Sequence variants of a minibinder against a HEPN domain-containing protein

The target is a HEPN domain-containing protein.

Target sequence: MDNSLLDYCNEMASITSSYPDLQNRNIVGRAYYHAFHHAKFHLDSRLDWIQTTTKGGVHMQLYSKLKGYDKEVSSITKLNAEKLYSKLNALKKLRTRADYKLESVITKEIANFSIEESKRISELFIEI

Starting binder sequence: DEDYAGPSPGEARTLQFMPFESFVRFMMRNAGMSLEDAGRWFAEVFGVSRRTRLRLLARFRAQ

Structure prediction before any mutation:
């Protein structure tokens, strides 16, 4: 599975920027995107995704599947799906703040947390 | 299992605790924050009530 977005986040985190808040916001967004695409890739092969012909946001469809506890849509246990939902949702909230809540500051520590948590989500998919 | 009823109350509390523990441990380790400050920051960032924050802190301290 491609890790270039996470690798890029680590490289960006090492660079001093004239716009550190914007850089940190970009890192948060890309770290979330890395975790989301890993989740989608693995869940598409293990969830009954055939109903994606129904229009709607891909993010909402993924989260509805993870939260919905459908009986047999996945080889992933329902508890593990909820763990993935919890971790992905935390990163999504950080991304939402980074993209849309300009009054809140995104610190380097928040950006680095997003990187670490994104890595753990991709590792969790390998383990399950 | 015909219908998945969702996580047990204990599992639900553990699932809620997971992002809190990850966040506060990270901030204590990497930003030098006290547990109290990291917990307040978590509540601000993730939008949890004071009651929930205190419950999560109590669980963290008990382990």
């Amino acid at each position: 599975m491609d890790n270039s977005l996470l690798d890029y986040c680590n490289e960006m985190a090492s660079i001093t920027s004239s716009y550190p808040d914007l850089q940190n916001r970009n890192i948060v967004g890309r770290a979330y995107y890395h975790a989301f695409h890993h989740a989608k890739f693995h869940l598409d092969s293990r969830l009954d995704w055939i109903q994606t012909t129904t229009k709607g946001g891909v993010h909402m469809q993924l989260y509805s599947k993870l939260k919905g506890y459908d009986k047999e849509v996945s080889s992933i246990t329902k508890l593990n799906a909820e763990k993935l939902y919890s971790k992905l949702n935390a990163l999504k909230k950080l991304r939402t703040r980074a993209d849309y809540k300009l009054e809140s500051v995104i610190t380097k520590e928040i950006a680095n947390f997003s990187i670490e948590e994104s890595k753990r989500i991709s590792e969790l998919f390998i383990e399950i | 299992d015909e219908d998945y009823a969702g996580p047990s109350p204990g599992e639900a509390r553990t699932l809620q605790f997971m992002p809190f523990e990850s966040f506060v441990r990270f901030m204590m380790r990497n930003a030098g924050m006290s547990l109290e400050d990291a917990g307040r920051w978590f509540a601000e960032v993730f939008g949890v009530s004071r009651r929930t924050r205190l419950r999560l802190l109590a669980r963290f301290r008990a382990q």

All structures and changes in binding described here come from computation, and none has been measured.

Variant D3->E + L15->Q — predicted effect: neutral for binding. Binder L15, in helix 1, rests against target E82 and K83 and makes a backbone hydrogen bond to S86, whereas Q15 lies against target Y85 in a shifted pose. In the binder's N-terminal loop, D3 has no stable partner, E3 only grazes target M60 and K67, and Y4 moves from target Y69 to K67. The exchanged contacts seem to balance, and the starting design remains the parent sequence.

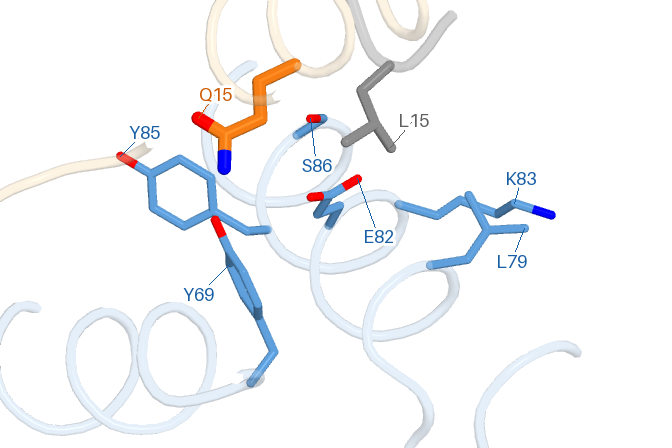
L15->Q near target Y69, L79, E82, K83, Y85 and S86, with the old side chain in gray, the new one in orange and target residues in blue. Each close-up shows one of several predicted models, with close polar atoms joined by dashes; the text follows the consensus of the predictions, so the two can differ.

What is modeled in this case is G6->K + F23->Y, and it appears to impair binding to the target. Loop residue G6 originally brushes target Y69 and E82, and F23 in helix 1 sits against target F113. The variant cannot be placed reliably. A hydroxyl may be unwelcome at a nonpolar contact, or the loop may need glycine's flexibility, but the two effects cannot be separated. Neither mutation is kept.

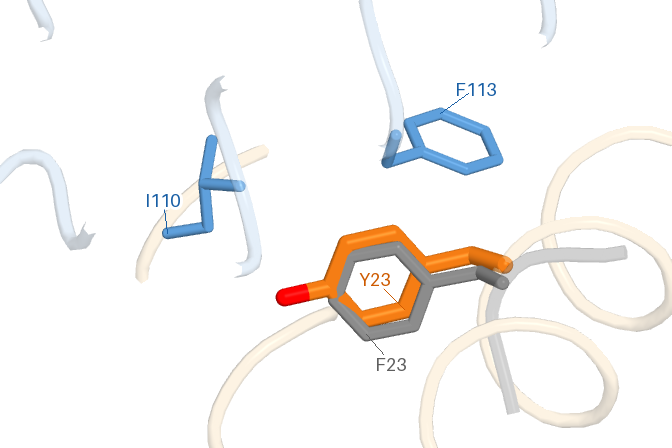
F23->Y beside target I110 and F113.

The E11->K variant's predicted engagement with the target likely remains steady. E11, in helix 1, makes only marginal contact with target L79. In a shifted pose, K11 lies against target E82 and forms a salt bridge with it, but also approaches the positive charge of target K78. Attraction and repulsion plausibly cancel, and the parent sequence retains E11.

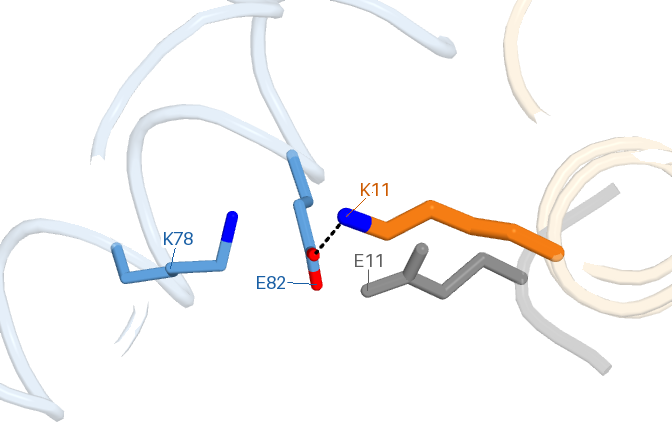
E11->K with target K78 and E82, the old binder superimposed on the new pose.

Variant L15->M + F46->P — predicted effect: unfavorable for binding. In the parent sequence, L15 meets target E82, K83 and S86, while F46 in helix 2 covers target A90, K93 and L94. No dependable pose emerges for the variant. Methionine is a mild substitute for leucine, whereas proline removes an aromatic ring and tends to disrupt helices. Proline is therefore the likelier cause, although the pair does not establish this. Both mutations are discarded.

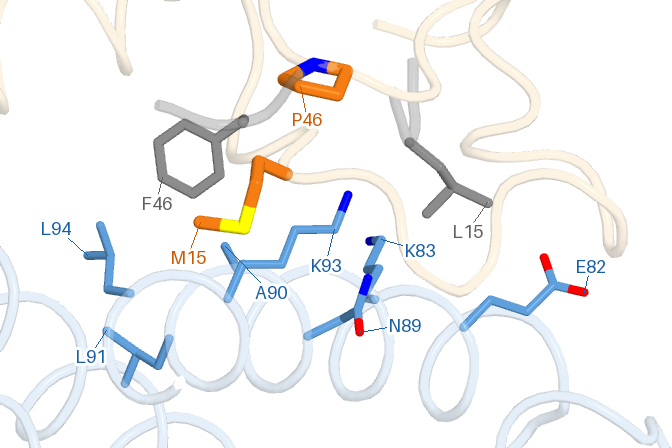
L15->M + F46->P overlaid on the earlier design's pose, with target E82, K83, A90, K93 and L94 among the residues drawn.

The next model carries M18->L, which appears to enhance binding to the target. M18, in helix 1, contacts target K83, and L18 reaches both K83 and S86. The pose adjusts, with binder Y4 again leaving target Y69 for K67. Leucine is branched and less flexible than methionine, and may fit more snugly against this target helix. The variant becomes the parent sequence.

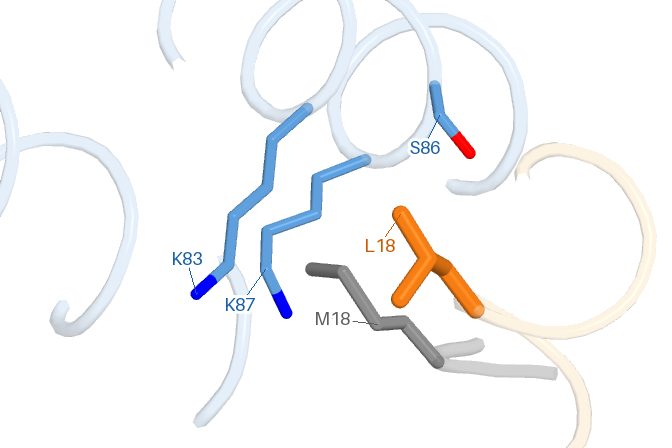
M18->L beside target K83, S86 and K87.

The F26->K variant's predicted engagement with the target likely fades sharply. F26, in helix 1, lies across target N112, F113 and E116, and with lysine the complex has no well-defined arrangement. Although lysine could in principle pair with target E116, the result suggests that the broad ring surface matters more than a possible salt bridge. F26 is retained.

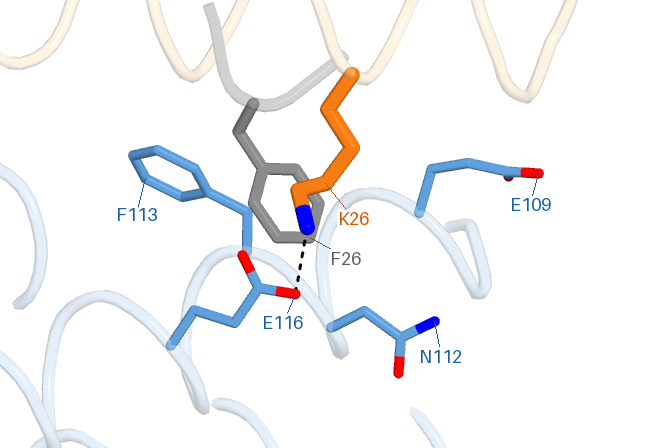
F26->K among target E109, N112, F113 and E116.

Variant S22->A — predicted effect: neutral for binding. In the current parent sequence, S22 of helix 1 hydrogen-bonds to target K87 and rests on F113. A22 lacks the hydroxyl and only skims target F113 and E117. The hydrogen bond may contribute little, or alanine's preference for helices may offset its loss. The mutation is not carried forward.

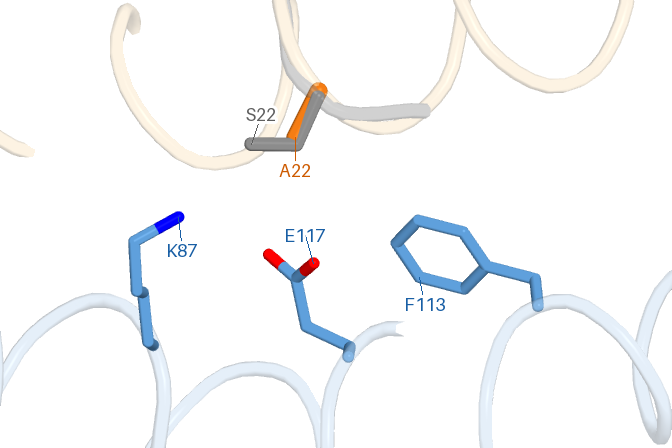
S22->A with target K87, F113 and E117.

What is modeled here is F23->M, and it appears to impair binding severely. Binder F23 now spans target I110 and F113, while the methionine variant yields no trustworthy pose. Because methionine is also nonpolar, hydrophobicity alone seems insufficient, and the flat, rigid ring may be what this surface requires. The parent sequence is unchanged.

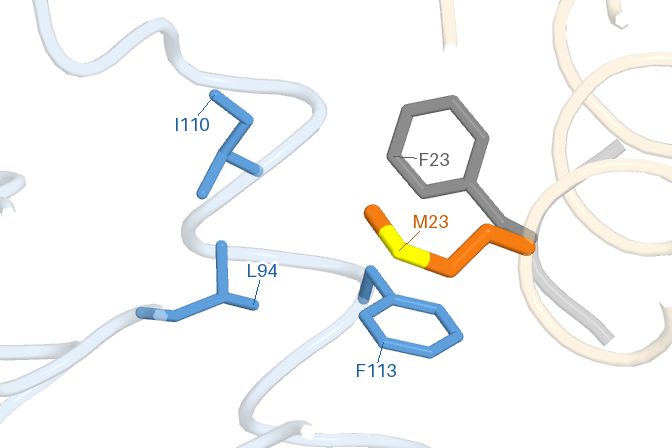
F23->M near target L94, I110 and F113.

The F46->K variant's engagement with the target is predicted to fade greatly. Binder F46 lies on target A90, L94 and K93, and the variant cannot be positioned with confidence. Lysine would bring a charge onto a largely nonpolar patch, next to the like charge of target K93, which could account for the loss. F46 stays.

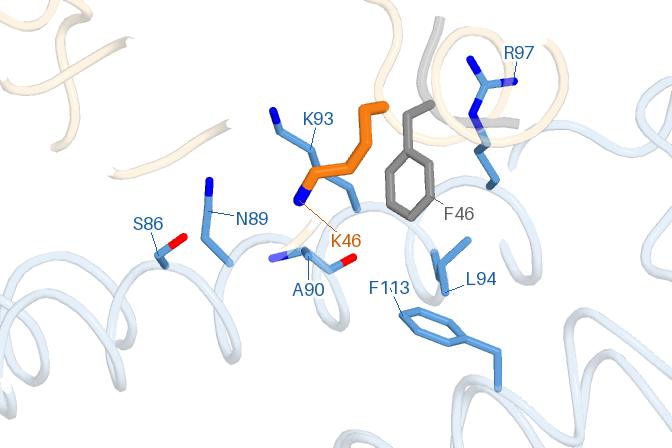
F46->K overlaid on the earlier design's pose, with target residues including A90, K93, L94 and R97.

Variant F23->V — predicted effect: strongly unfavorable for binding. No reliable model shows what replaces the contacts of F23 with target I110 and F113. Valine is probably too short to span both, and it is less suited to a helix. Together with the methionine result, this points to a need for phenylalanine's size and shape, and the mutation is dropped.

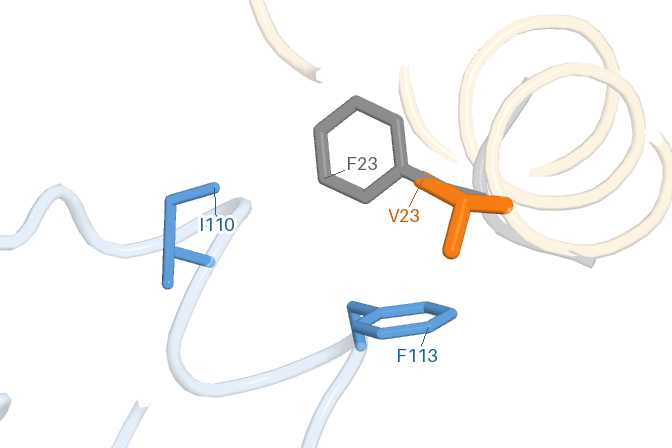
F23->V overlaid on the earlier design's pose, beside target I110 and F113.

The mutation modeled in this case is M27->F, and it appears to impair binding to the target. M27, in helix 1, contacts target E109 and I110. F27 keeps both and adds target F113, but binder W41 loses its contact with target T107. The rigid ring may crowd its neighbors where methionine can adapt, so an added contact need not improve the whole interface. M27 is retained.

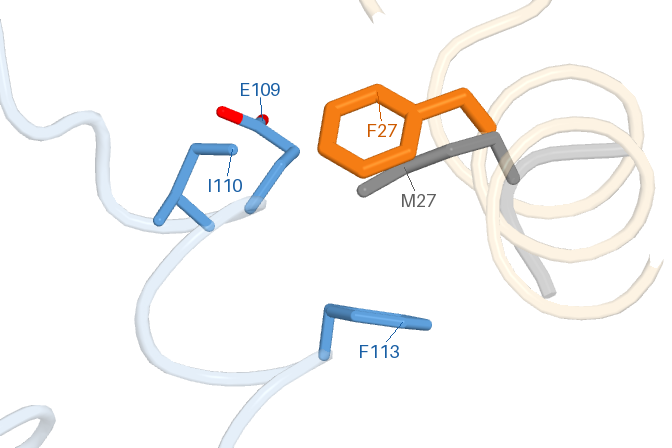
M27->F against target E109, I110 and F113.

The Y4->R + F26->L variant's predicted engagement with the target likely falls steeply. In the parent sequence, loop residue Y4 leans on target Y63 and K67, and F26 covers target N112, F113 and E116. With both rings removed, no credible pose is found. The loss agrees with the earlier sensitivity of position 26, but Y4->R may also contribute. Neither mutation is adopted.

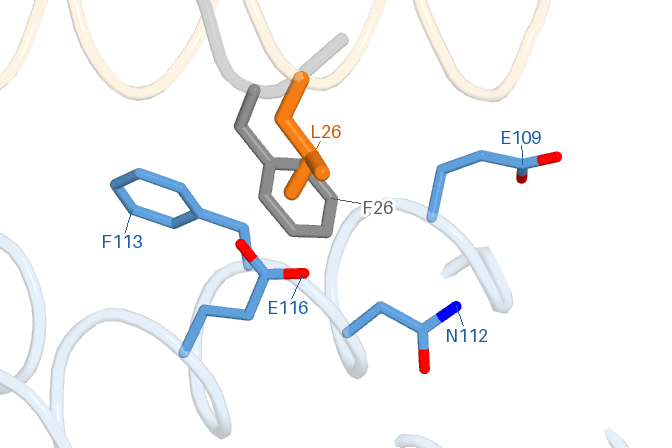
F26->L among target E109, N112, F113 and E116.

Variant L15->Q + W41->T — predicted effect: favorable for binding. L15 contacts target E82 and S86, with a backbone hydrogen bond to the latter, whereas Q15 only brushes Y85 and S86. W41, in helix 2, rests on target T107 and I110, and T41 has no persistent partner. Binder A31 gains contact with target E109, while binder S22 leaves target F113 and binder F23 and V45 leave target I110. These changes, mostly losses, do not explain the improvement. L15->Q appeared earlier in a neutral pair, but in another background, so neither mutation can be credited alone. Both join L18 in the parent sequence.

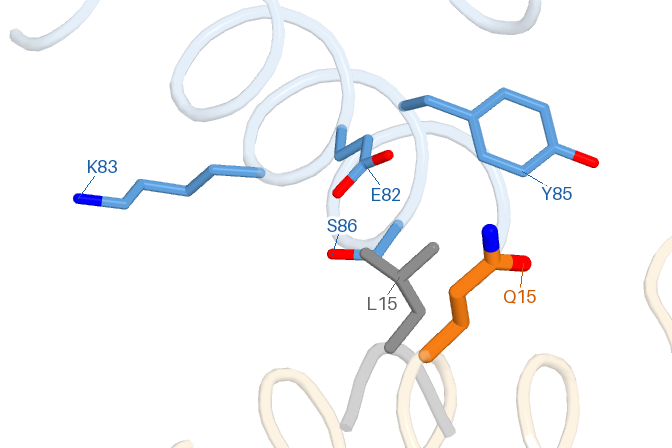
L15->Q beside target E82, K83, Y85 and S86.

What is modeled next is M27->K + V45->H, and it appears to weaken binding greatly. Beforehand, M27 lies against target E109 and I110, and V45 of helix 2 against target L94. The variant's placement is uncertain. Both mutations put polar groups next to nonpolar target side chains, and either could be responsible. Any attraction between K27 and target E109 seems unable to compensate, and the parent sequence stands.

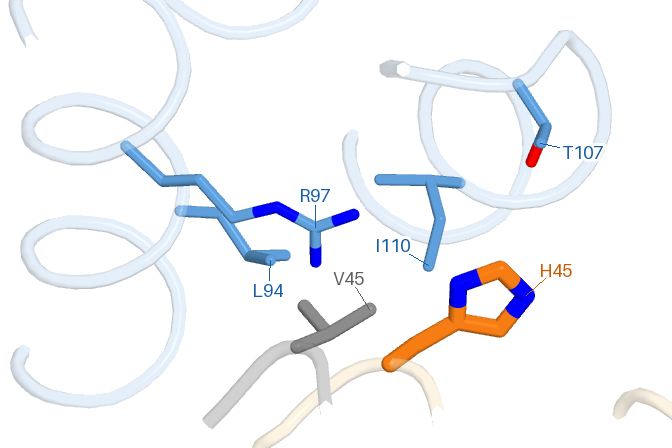
V45->H near target L94, R97, T107 and I110.

The P19->A variant's predicted engagement with the target likely intensifies. P19, in helix 1, sits on target S86 and A90, while A19 only grazes S86. Elsewhere, binder P7 gains contact with target Y63, binder L18 reaches target E82, and binder F23 recovers target I110. A like-charge approach between binder R29 and target R120 disappears, as does a backbone hydrogen bond from binder E44 to target R97. Replacing proline may let the helix settle and seat its other side chains better. A19 enters the parent sequence.

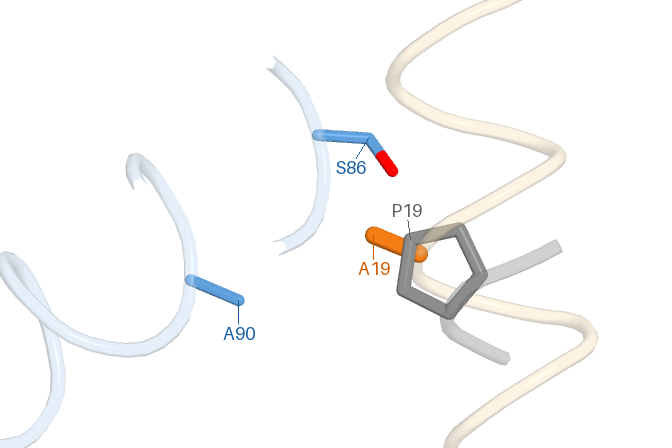
P19->A with target S86 and A90.

Variant P7->L — predicted effect: neutral for binding. Loop residue P7 rests against target Y63, whereas L7 makes only glancing contact with target K67 and Y85. The pose shifts, and binder Q15 gains hydrogen bonds to the backbone of target E82 and S86. These may compensate for the looser loop packing, and the mutation is not kept.

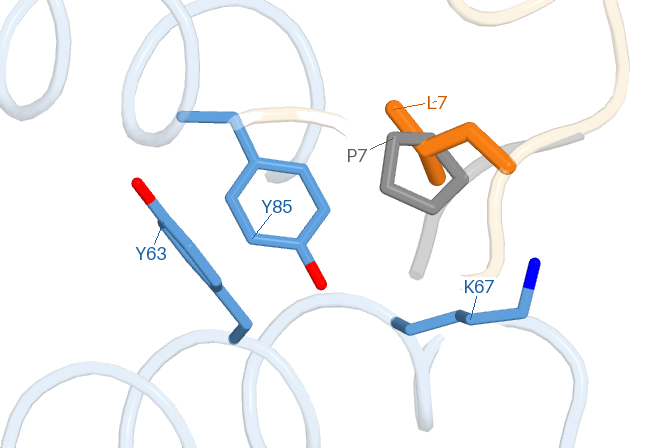
P7->L near target Y63, K67 and Y85.

The best design overall carries L15->Q + M18->L + P19->A + W41->T. It is predicted to bind far better than the starting design, and its interface is modeled with confidence.

Final binder sequence: DEDYAGPSPGEARTQQFLAFESFVRFMMRNAGMSLEDAGRTFAEVFGVSRRTRLRLLARFRAQ

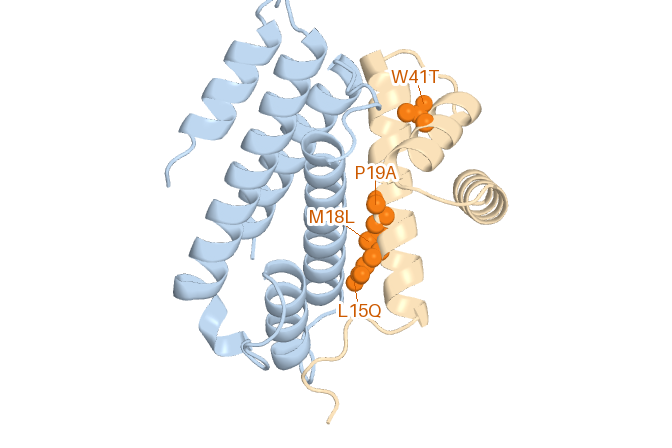
The final complex, with the target in pale blue, the binder in pale orange and the side chains that differ from the start as orange spheres.

The predictions favor a binder that presents three phenylalanines to this target: F23 against target I110 and F113, F26 across target N112, F113 and E116, and F46 over target A90, K93 and L94. Around them, they favor flexible methionine at binder position 27, against target E109 and I110, and leucine at position 18, against target E82 and K83. Alanine is preferred to proline at position 19, and Q15 with T41 is favored as a pair. Small nonpolar residues complete the packing, with binder A31 on target E109 and binder V45 on target R97.

Polar and loop contacts appear more tolerant. In the final model, binder E11 forms a salt bridge with target K67 and a hydrogen bond with Y63, and binder S22 hydrogen-bonds to target K87. Yet the substitutions tried at these positions in earlier backgrounds are predicted to be neutral, as is P7->L. The predictions argue against replacing any of the three phenylalanines, even with another nonpolar residue in the case of F23, against bringing charge onto the patches they cover, and against substituting phenylalanine for M27.